Interviewer: What is the target, and where does the binder sit?

Designer: It is Lom63 from Actinomycetes, possibly a single domain of that protein. The site spans helices and loops, with exposed hydrophobic side chains among acidic ones. All structures and binding outcomes here are computed, not measured.

Interviewer: The target sequence is: MPPITLRELELLMRQYVWDGDWQSFEHAPDQPFDELGYDSLALLETHSRIKRDYGVLISEDDLERVHTPRALVDFINDHLGS

The starting binder, with two main helices, is: MSRLSEREIRREFREFFEKSLETYRRRLRSLGDPHADEYLEAFLARFRALRAELKEEIRRRRREAA

Structure prediction before any mutation:
Amino acid sequence: MPPITLRELELLMRQYVWDGDWQSFEHAPDQPFDELGYDSLALLETHSRIKRDYGVLISEDDLERVHTPRALVDFINDHLGS
Amino acid sequence: MSRLSEREIRREFREFFEKSLETYRRRLRSLGDPHADEYLEAFLARFRALRAELKEEIRRRRREAA
């Protein structure tokens, strides 16, 4: 399974936000999701999609470690077994 | 007529969802129900639908303001 990229995560997550509210991860990969326009529903939708598409489970205990785009990309790729 | 603004709609939706989710998870966790994941997915589907309705209302308002 190839690793997910920051751009692929952005394309996935922006479908879960209010129209016109998303910000690109490219120039803000270490900024918290809520500052980029992604609320907790968007995050839960994303986590459900990641489980389905990549087989990676993001538990409630993992949430503090995946608050930014970079941290989430790294978490997913670290758990792919690739 | 005292309609919520776009910003207030977003804020009220977020607060309602987060409070509802917190309550829902706490109750399901205390029950230990083996079907908790299925219930969570149904819960999310309801809020996904509500957000879609609110997004369409906001789009309609933006078209009227243009």

The first mutant changes binder Phe17 to Tyr, Arg48 to Tyr and Arg51 to His. What do the originals touch?

Designer: On the target, Phe17 rests against Ser40, Leu41 and Leu44, and Arg48 pairs with Glu45. Arg51 lies against Trp18 and Leu41, pairs with Asp39 and hydrogen-bonds to the Tyr16 backbone. The mutant is expected to be a much weaker binder, with no reliable placement. Losing the arginines' charge may matter, but no mutation is isolated.

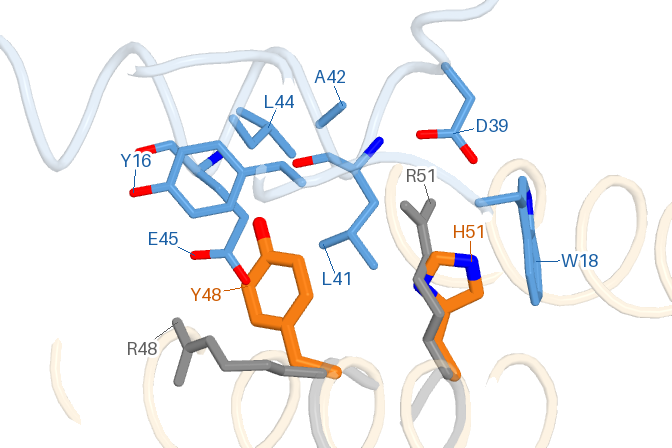
Binder Arg51 to His and Arg48 to Tyr, overlaid on the earlier pose near target Trp18, Asp39 and Glu45, with old side chains gray, new ones orange and target residues blue. Dashes in these pictures mark polar contacts in a single prediction; some don't hold up in repeat predictions, and the text doesn't count them.

Interviewer: What about Phe17 to Arg alone, at that contact with target Ser40, Leu41 and Leu44?

Designer: That is expected to reduce affinity sharply. No dependable pose emerges, probably because a charged group suits the leucine surface poorly.

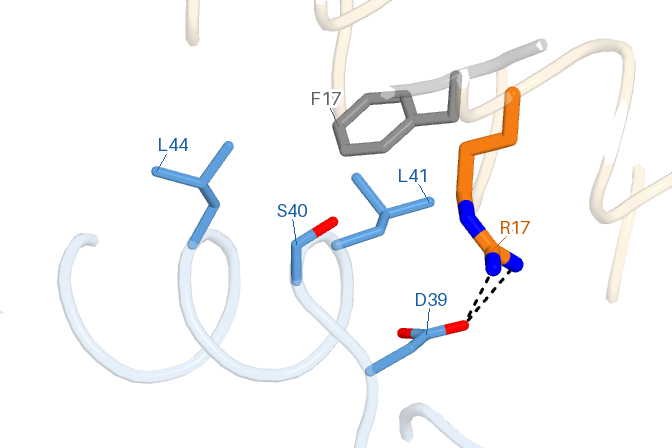
Binder Phe17 to Arg, with target Ser40, Leu41 and Leu44.

Interviewer: And Phe13 to Tyr, where the first helix meets target Trp18 and Leu41?

Designer: A weaker binder is expected. The ring keeps its partners, but binder Phe17 loses target Leu44, and binder Glu18 its hydrogen bond to target Ser40. The added hydroxyl may nudge the helix aside.

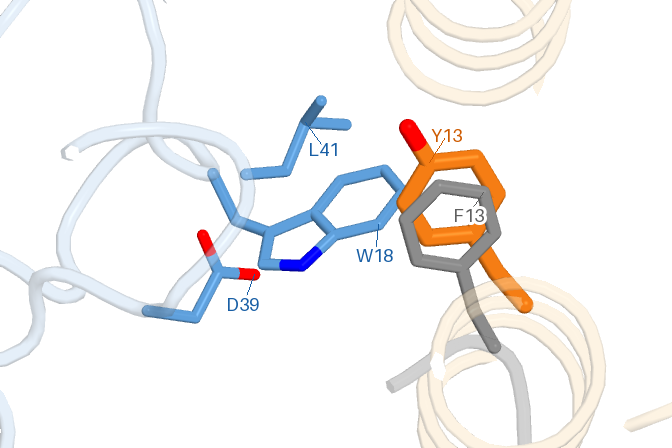
Binder Phe13 to Tyr, with target Trp18, Asp39 and Leu41.

Interviewer: Suppose Arg25 goes to Leu and Leu44 to Asn.

Designer: Arg25 forms a salt bridge with target Glu60, and the binder's Leu44 touches the target's Leu44. The pair is expected to reduce affinity greatly, and the pose becomes uncertain. Losing either the charge pairing or the hydrophobic contact could be responsible.

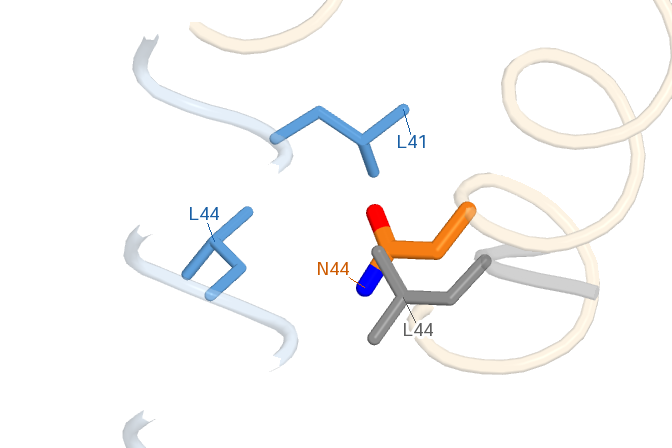
Binder Leu44 to Asn, with target Leu41 and Leu44.

Interviewer: How about Arg10 to Lys, in the first helix?

Designer: Arg10 leans on target Trp18 and pairs with Asp21. This mutant is expected to be a much stronger binder and becomes the working design. Lysine keeps those contacts, while binder Phe47 reaches target Leu41 and binder Arg51 leaves it. The slimmer side chain may let the helices settle differently, though the contacts hardly explain so large a gain.

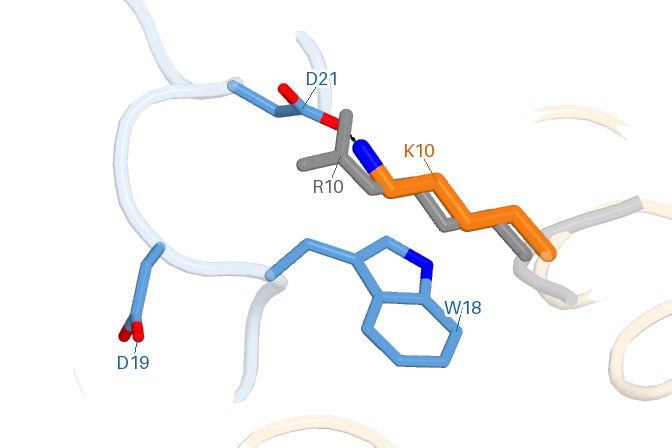
Binder Arg10 to Lys, with target Trp18, Asp19 and Asp21.

Interviewer: On that background, what about Leu54 to Asp with Lys55 to Gln?

Designer: Both second-helix residues touch target Trp18, and Lys55 also pairs with Asp19 and hydrogen-bonds to the Val17 backbone. The mutations are expected to reduce affinity heavily, leaving no trustworthy pose. A carboxylate against tryptophan, near target acids, is a plausible but unproven cause.

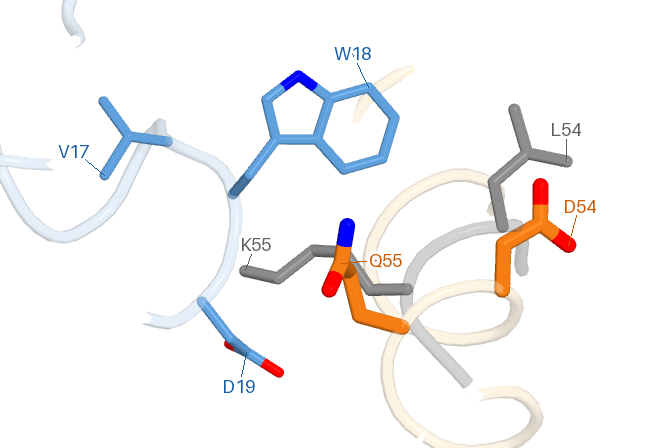
Binder Leu54 to Asp and Lys55 to Gln, overlaid on the earlier pose beside target Val17, Trp18 and Asp19.

Interviewer: And Phe17 to Ile, Asp37 to Thr and Lys55 to Tyr?

Designer: Phe17 and Lys55 have the partners already described, and Asp37 pairs with target Lys51. A far weaker binder is expected. Ile17 retains only target Leu41, Thr37 just grazes target Lys51, and Tyr55 touches target Trp18 and hydrogen-bonds to Asp19. Binder Arg51 also loses its bridge to target Asp39. Reduced hydrophobic cover and lost charge pairs may both contribute.

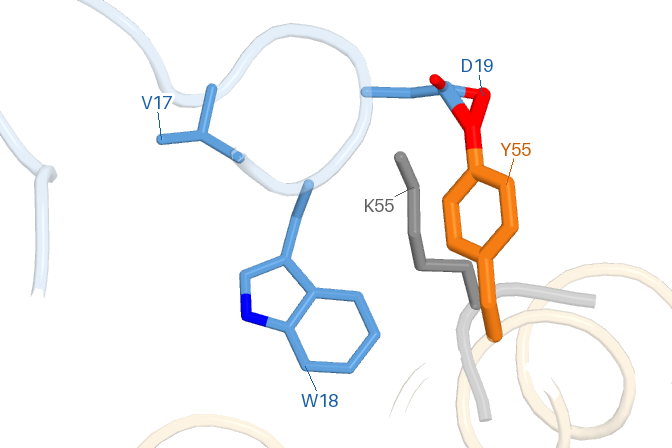
Binder Lys55 to Tyr, with target Val17, Trp18 and Asp19.

Interviewer: What does Tyr24 to Phe do?

Designer: Tyr24, in the first helix, has no lasting target contact. The mutation is expected to reduce affinity by a wide margin. Phe24 has none either, and although binder Lys55 loses its bridge to target Asp19, the contacts leave the drop largely unexplained. The hydroxyl might support the binder's own fold.

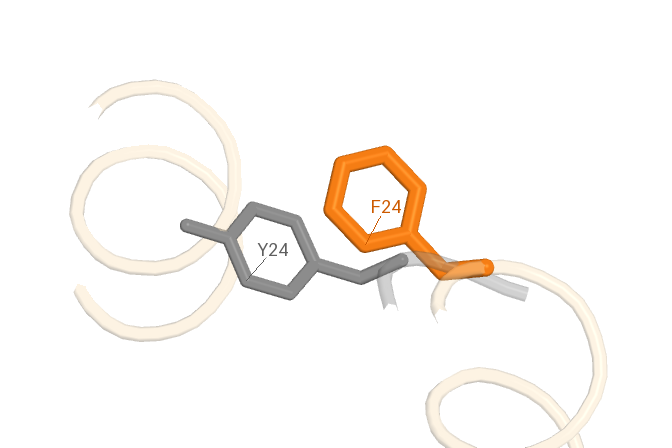
Binder Tyr24 to Phe, with no target residue near enough to draw.

Interviewer: Consider Glu18 to Ala, Leu44 to Tyr and Ile58 to Leu.

Designer: The originals hydrogen-bond to target Ser40, touch target Leu44 and Glu45, and rest on target Trp18, respectively. This is expected to be a much weaker binder, without a convincing pose. A lost hydrogen bond, a bulky ring or altered branching could each disturb the fit.

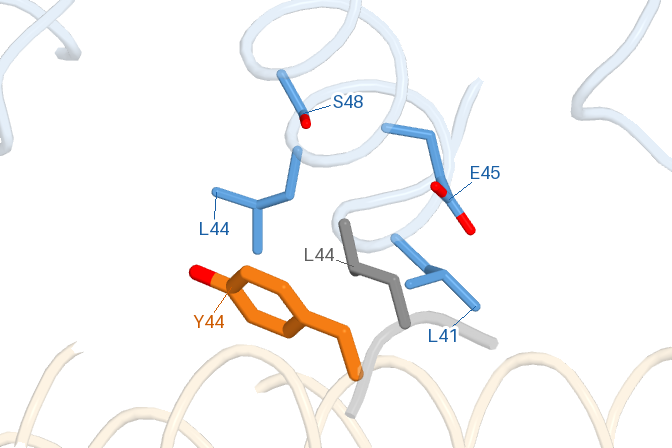
Binder Leu44 to Tyr, with target Leu41, Leu44, Glu45 and Ser48.

Interviewer: What about Arg14 to Glu with Lys55 to Gln?

Designer: Arg14 has no persistent partner in the working design, while Lys55 meets target Val17, Trp18 and Asp19. Together they are expected to enhance affinity, and both carry forward. Glu14 hydrogen-bonds to the side chain and backbone of target Ser40, despite the like charge of nearby Asp39. Gln55 stays on target Trp18 and bonds to the side chain and backbone of Asp19. Binder Phe43 also reaches target Leu44. The new hydrogen bonds may outweigh the lost salt bridge, and Gln55's presence here points suspicion at Asp54 in the earlier pair.

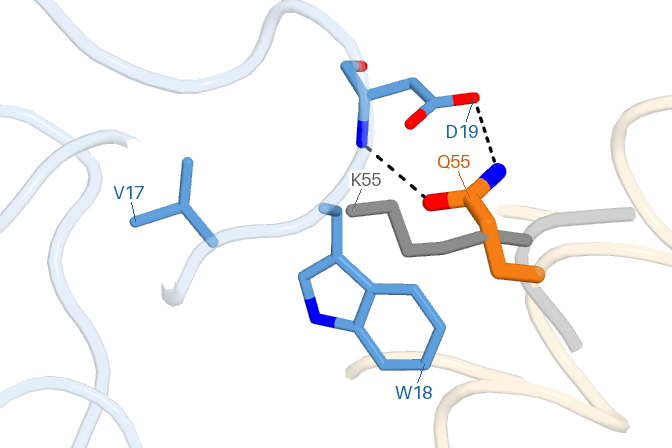
Binder Lys55 to Gln, with target Val17, Trp18 and Asp19.

Interviewer: And Leu40 to Tyr, where the second helix touches target Leu44?

Designer: It is expected to reduce affinity substantially. Tyrosine only brushes that leucine, binder Phe43 loses it, and binder Glu14 loses its bond to the target Ser40 backbone. The ring is probably too bulky here.

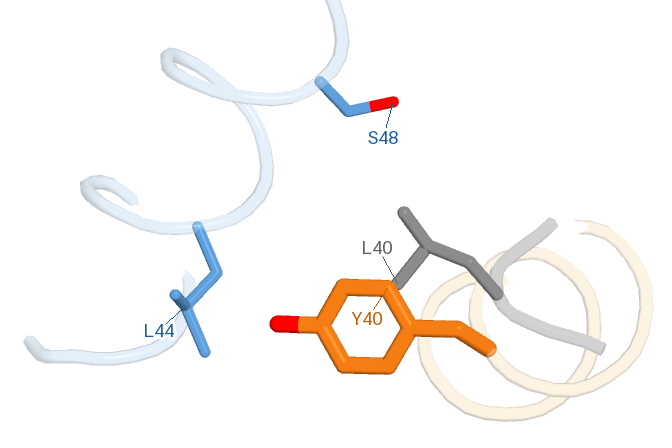
Binder Leu40 to Tyr, with target Leu44 and Ser48.

Interviewer: What if Leu40 to Tyr comes with Ser5 to Thr?

Designer: Ser5 sits in a loop without a regular target partner, while Leu40 touches target Leu44. Again, a far weaker binder is expected. Thr5 finds no steady partner, Tyr40 scarcely meets the leucine, and binder Glu14 trades its bonds to target Ser40 for bonding to Trp18. Tyr40 is the likely cause, given its effect alone.

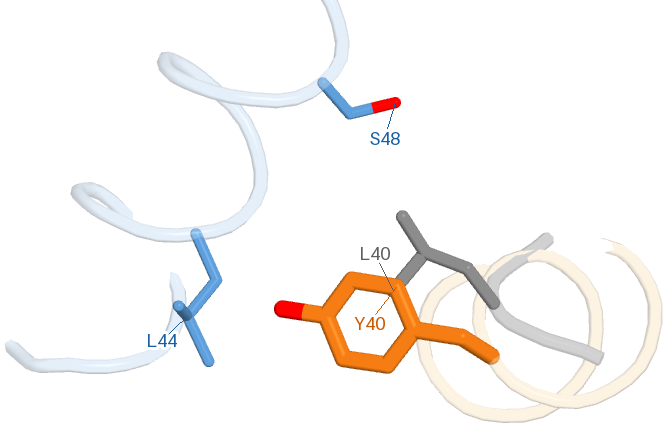
Binder Leu40 to Tyr in the double mutant, with target Leu44 and Ser48.

Interviewer: How about Lys10 to Pro, Arg29 to Glu and Leu44 to Tyr?

Designer: Lys10 meets target Trp18 and Asp21, Arg29 pairs with target Glu60, and Leu44 touches target Leu44 and Glu45. The combination is expected to reduce affinity severely, and its placement is unresolved. Proline can disrupt a helix, glutamate would repel Glu60, and tyrosine may crowd the interface.

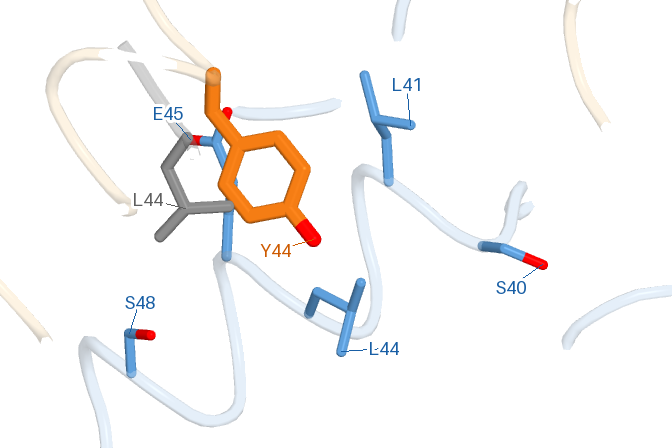
Binder Leu44 to Tyr, with target Ser40, Leu41, Leu44, Glu45 and Ser48.

Interviewer: And Phe13 to Leu with Arg48 to Phe?

Designer: Phe13 covers target Trp18 and Leu41, and Arg48 pairs with target Glu45. Expect a much weaker binder, again lacking a reliable pose. Leucine may underfill the space, and phenylalanine cannot form a salt bridge, but their effects are inseparable.

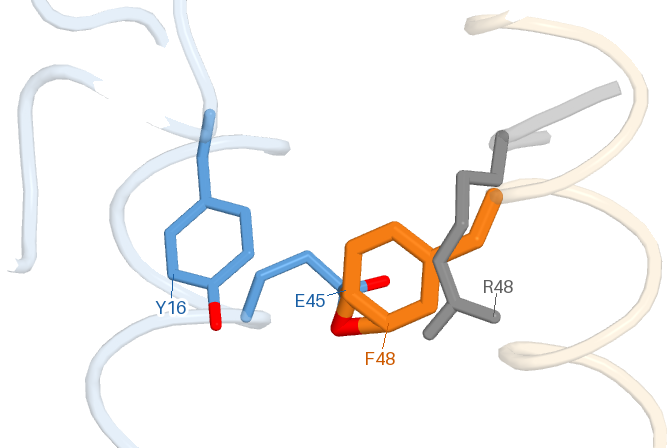
Binder Arg48 to Phe, with target Tyr16 and Glu45.

Interviewer: What about Glu14 to Asn with Leu44 to Glu?

Designer: Glu14 bonds to target Ser40 beside Asp39, and Leu44 touches target Leu44 and Glu45. These mutations are expected to reduce affinity. Asn14 touches Asp39 and keeps only the backbone bond to Ser40. Glu44 still meets target Leu44 and bonds to Ser48, but binder Phe43 loses that leucine. The new bond may not repay the hydrophobic packing lost.

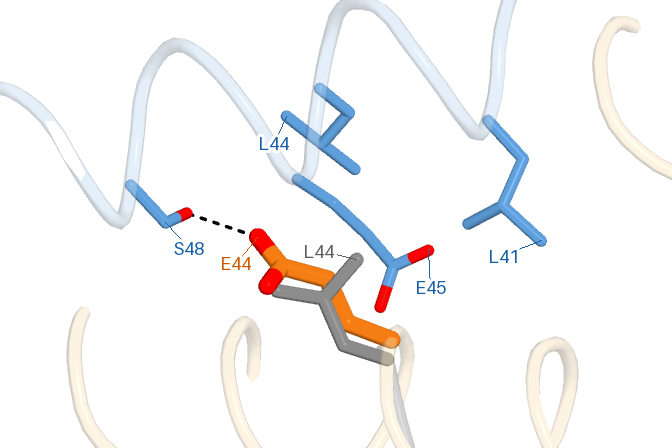
Binder Leu44 to Glu, with target Leu41, Leu44, Glu45 and Ser48.

Interviewer: And Glu18 to Gln, Glu22 to Arg and Ala36 to Pro?

Designer: Glu18 touches and hydrogen-bonds to target Ser40. Glu22, on the same helix, and Ala36, in a loop, have no steady target contacts. The mutant is expected to be a stronger binder, and all three are kept. Gln18 retains the hydrogen bond, while the other two still lack partners, so contacts don't explain the gain. Less negative charge might suit this acidic site, and proline might stiffen the loop.

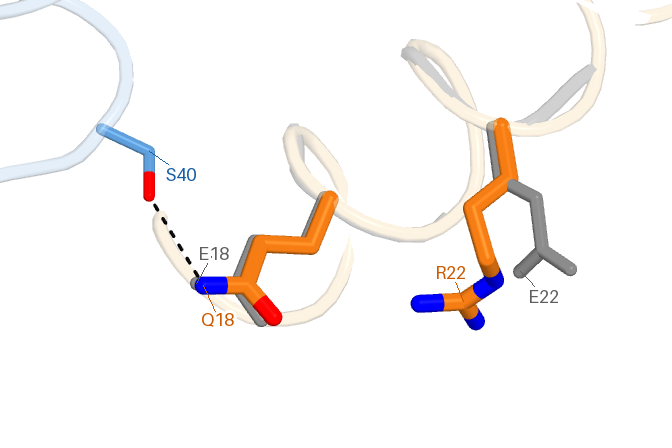
Binder Glu18 to Gln and Glu22 to Arg, with target Ser40.

Interviewer: Which design comes out best overall?

Designer: That last one, carrying Lys10, Glu14, Gln18, Arg22, Pro36 and Gln55. It has a confidently modelled interface and is expected to be a much stronger binder than the start. Its sequence is: MSRLSEREIKREFEEFFQKSLRTYRRRLRSLGDPHPDEYLEAFLARFRALRAELQEEIRRRRREAA

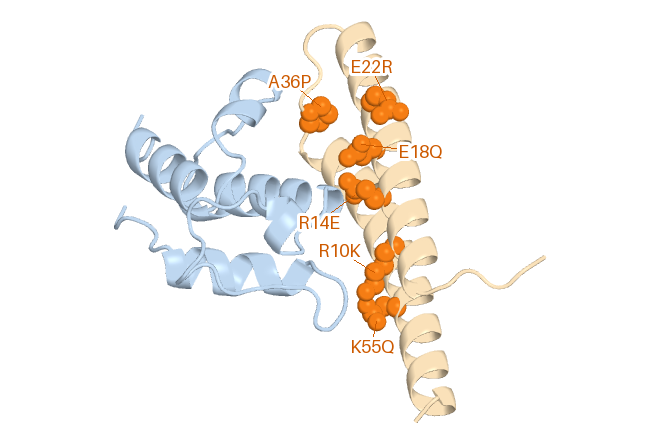
The final complex, with the target pale blue, the binder pale orange and side chains that differ from the start as orange spheres.

Interviewer: So what does this target want from a binder?

Designer: The predictions favor hydrophobic cover for target Trp18, Leu41 and Leu44, supplied by binder Phe13, Phe17, Leu21, Leu40, Phe43, Leu44, Phe47, Leu54 and Ile58. Around that core, they favor lysine over arginine at binder position 10, facing target Asp21. The best design also keeps arginines at 25 and 29 for target Glu60, 48 for Glu45, 51 for Asp39 and 59 for Asp19, with binder Asp37 facing target Lys51. Hydrogen-bonding side chains at binder 14 and 18 serve target Ser40, and one at 55 serves Asp19.

Single mutations argue against arginine at binder 17, tyrosine at 13 or 40, and removing the Tyr24 hydroxyl. Less certainly, since the evidence comes from combined mutations, the predictions disfavor polar or bulky residues at binder 44, an acid at 54, and giving up the arginines that pair with the target's acids.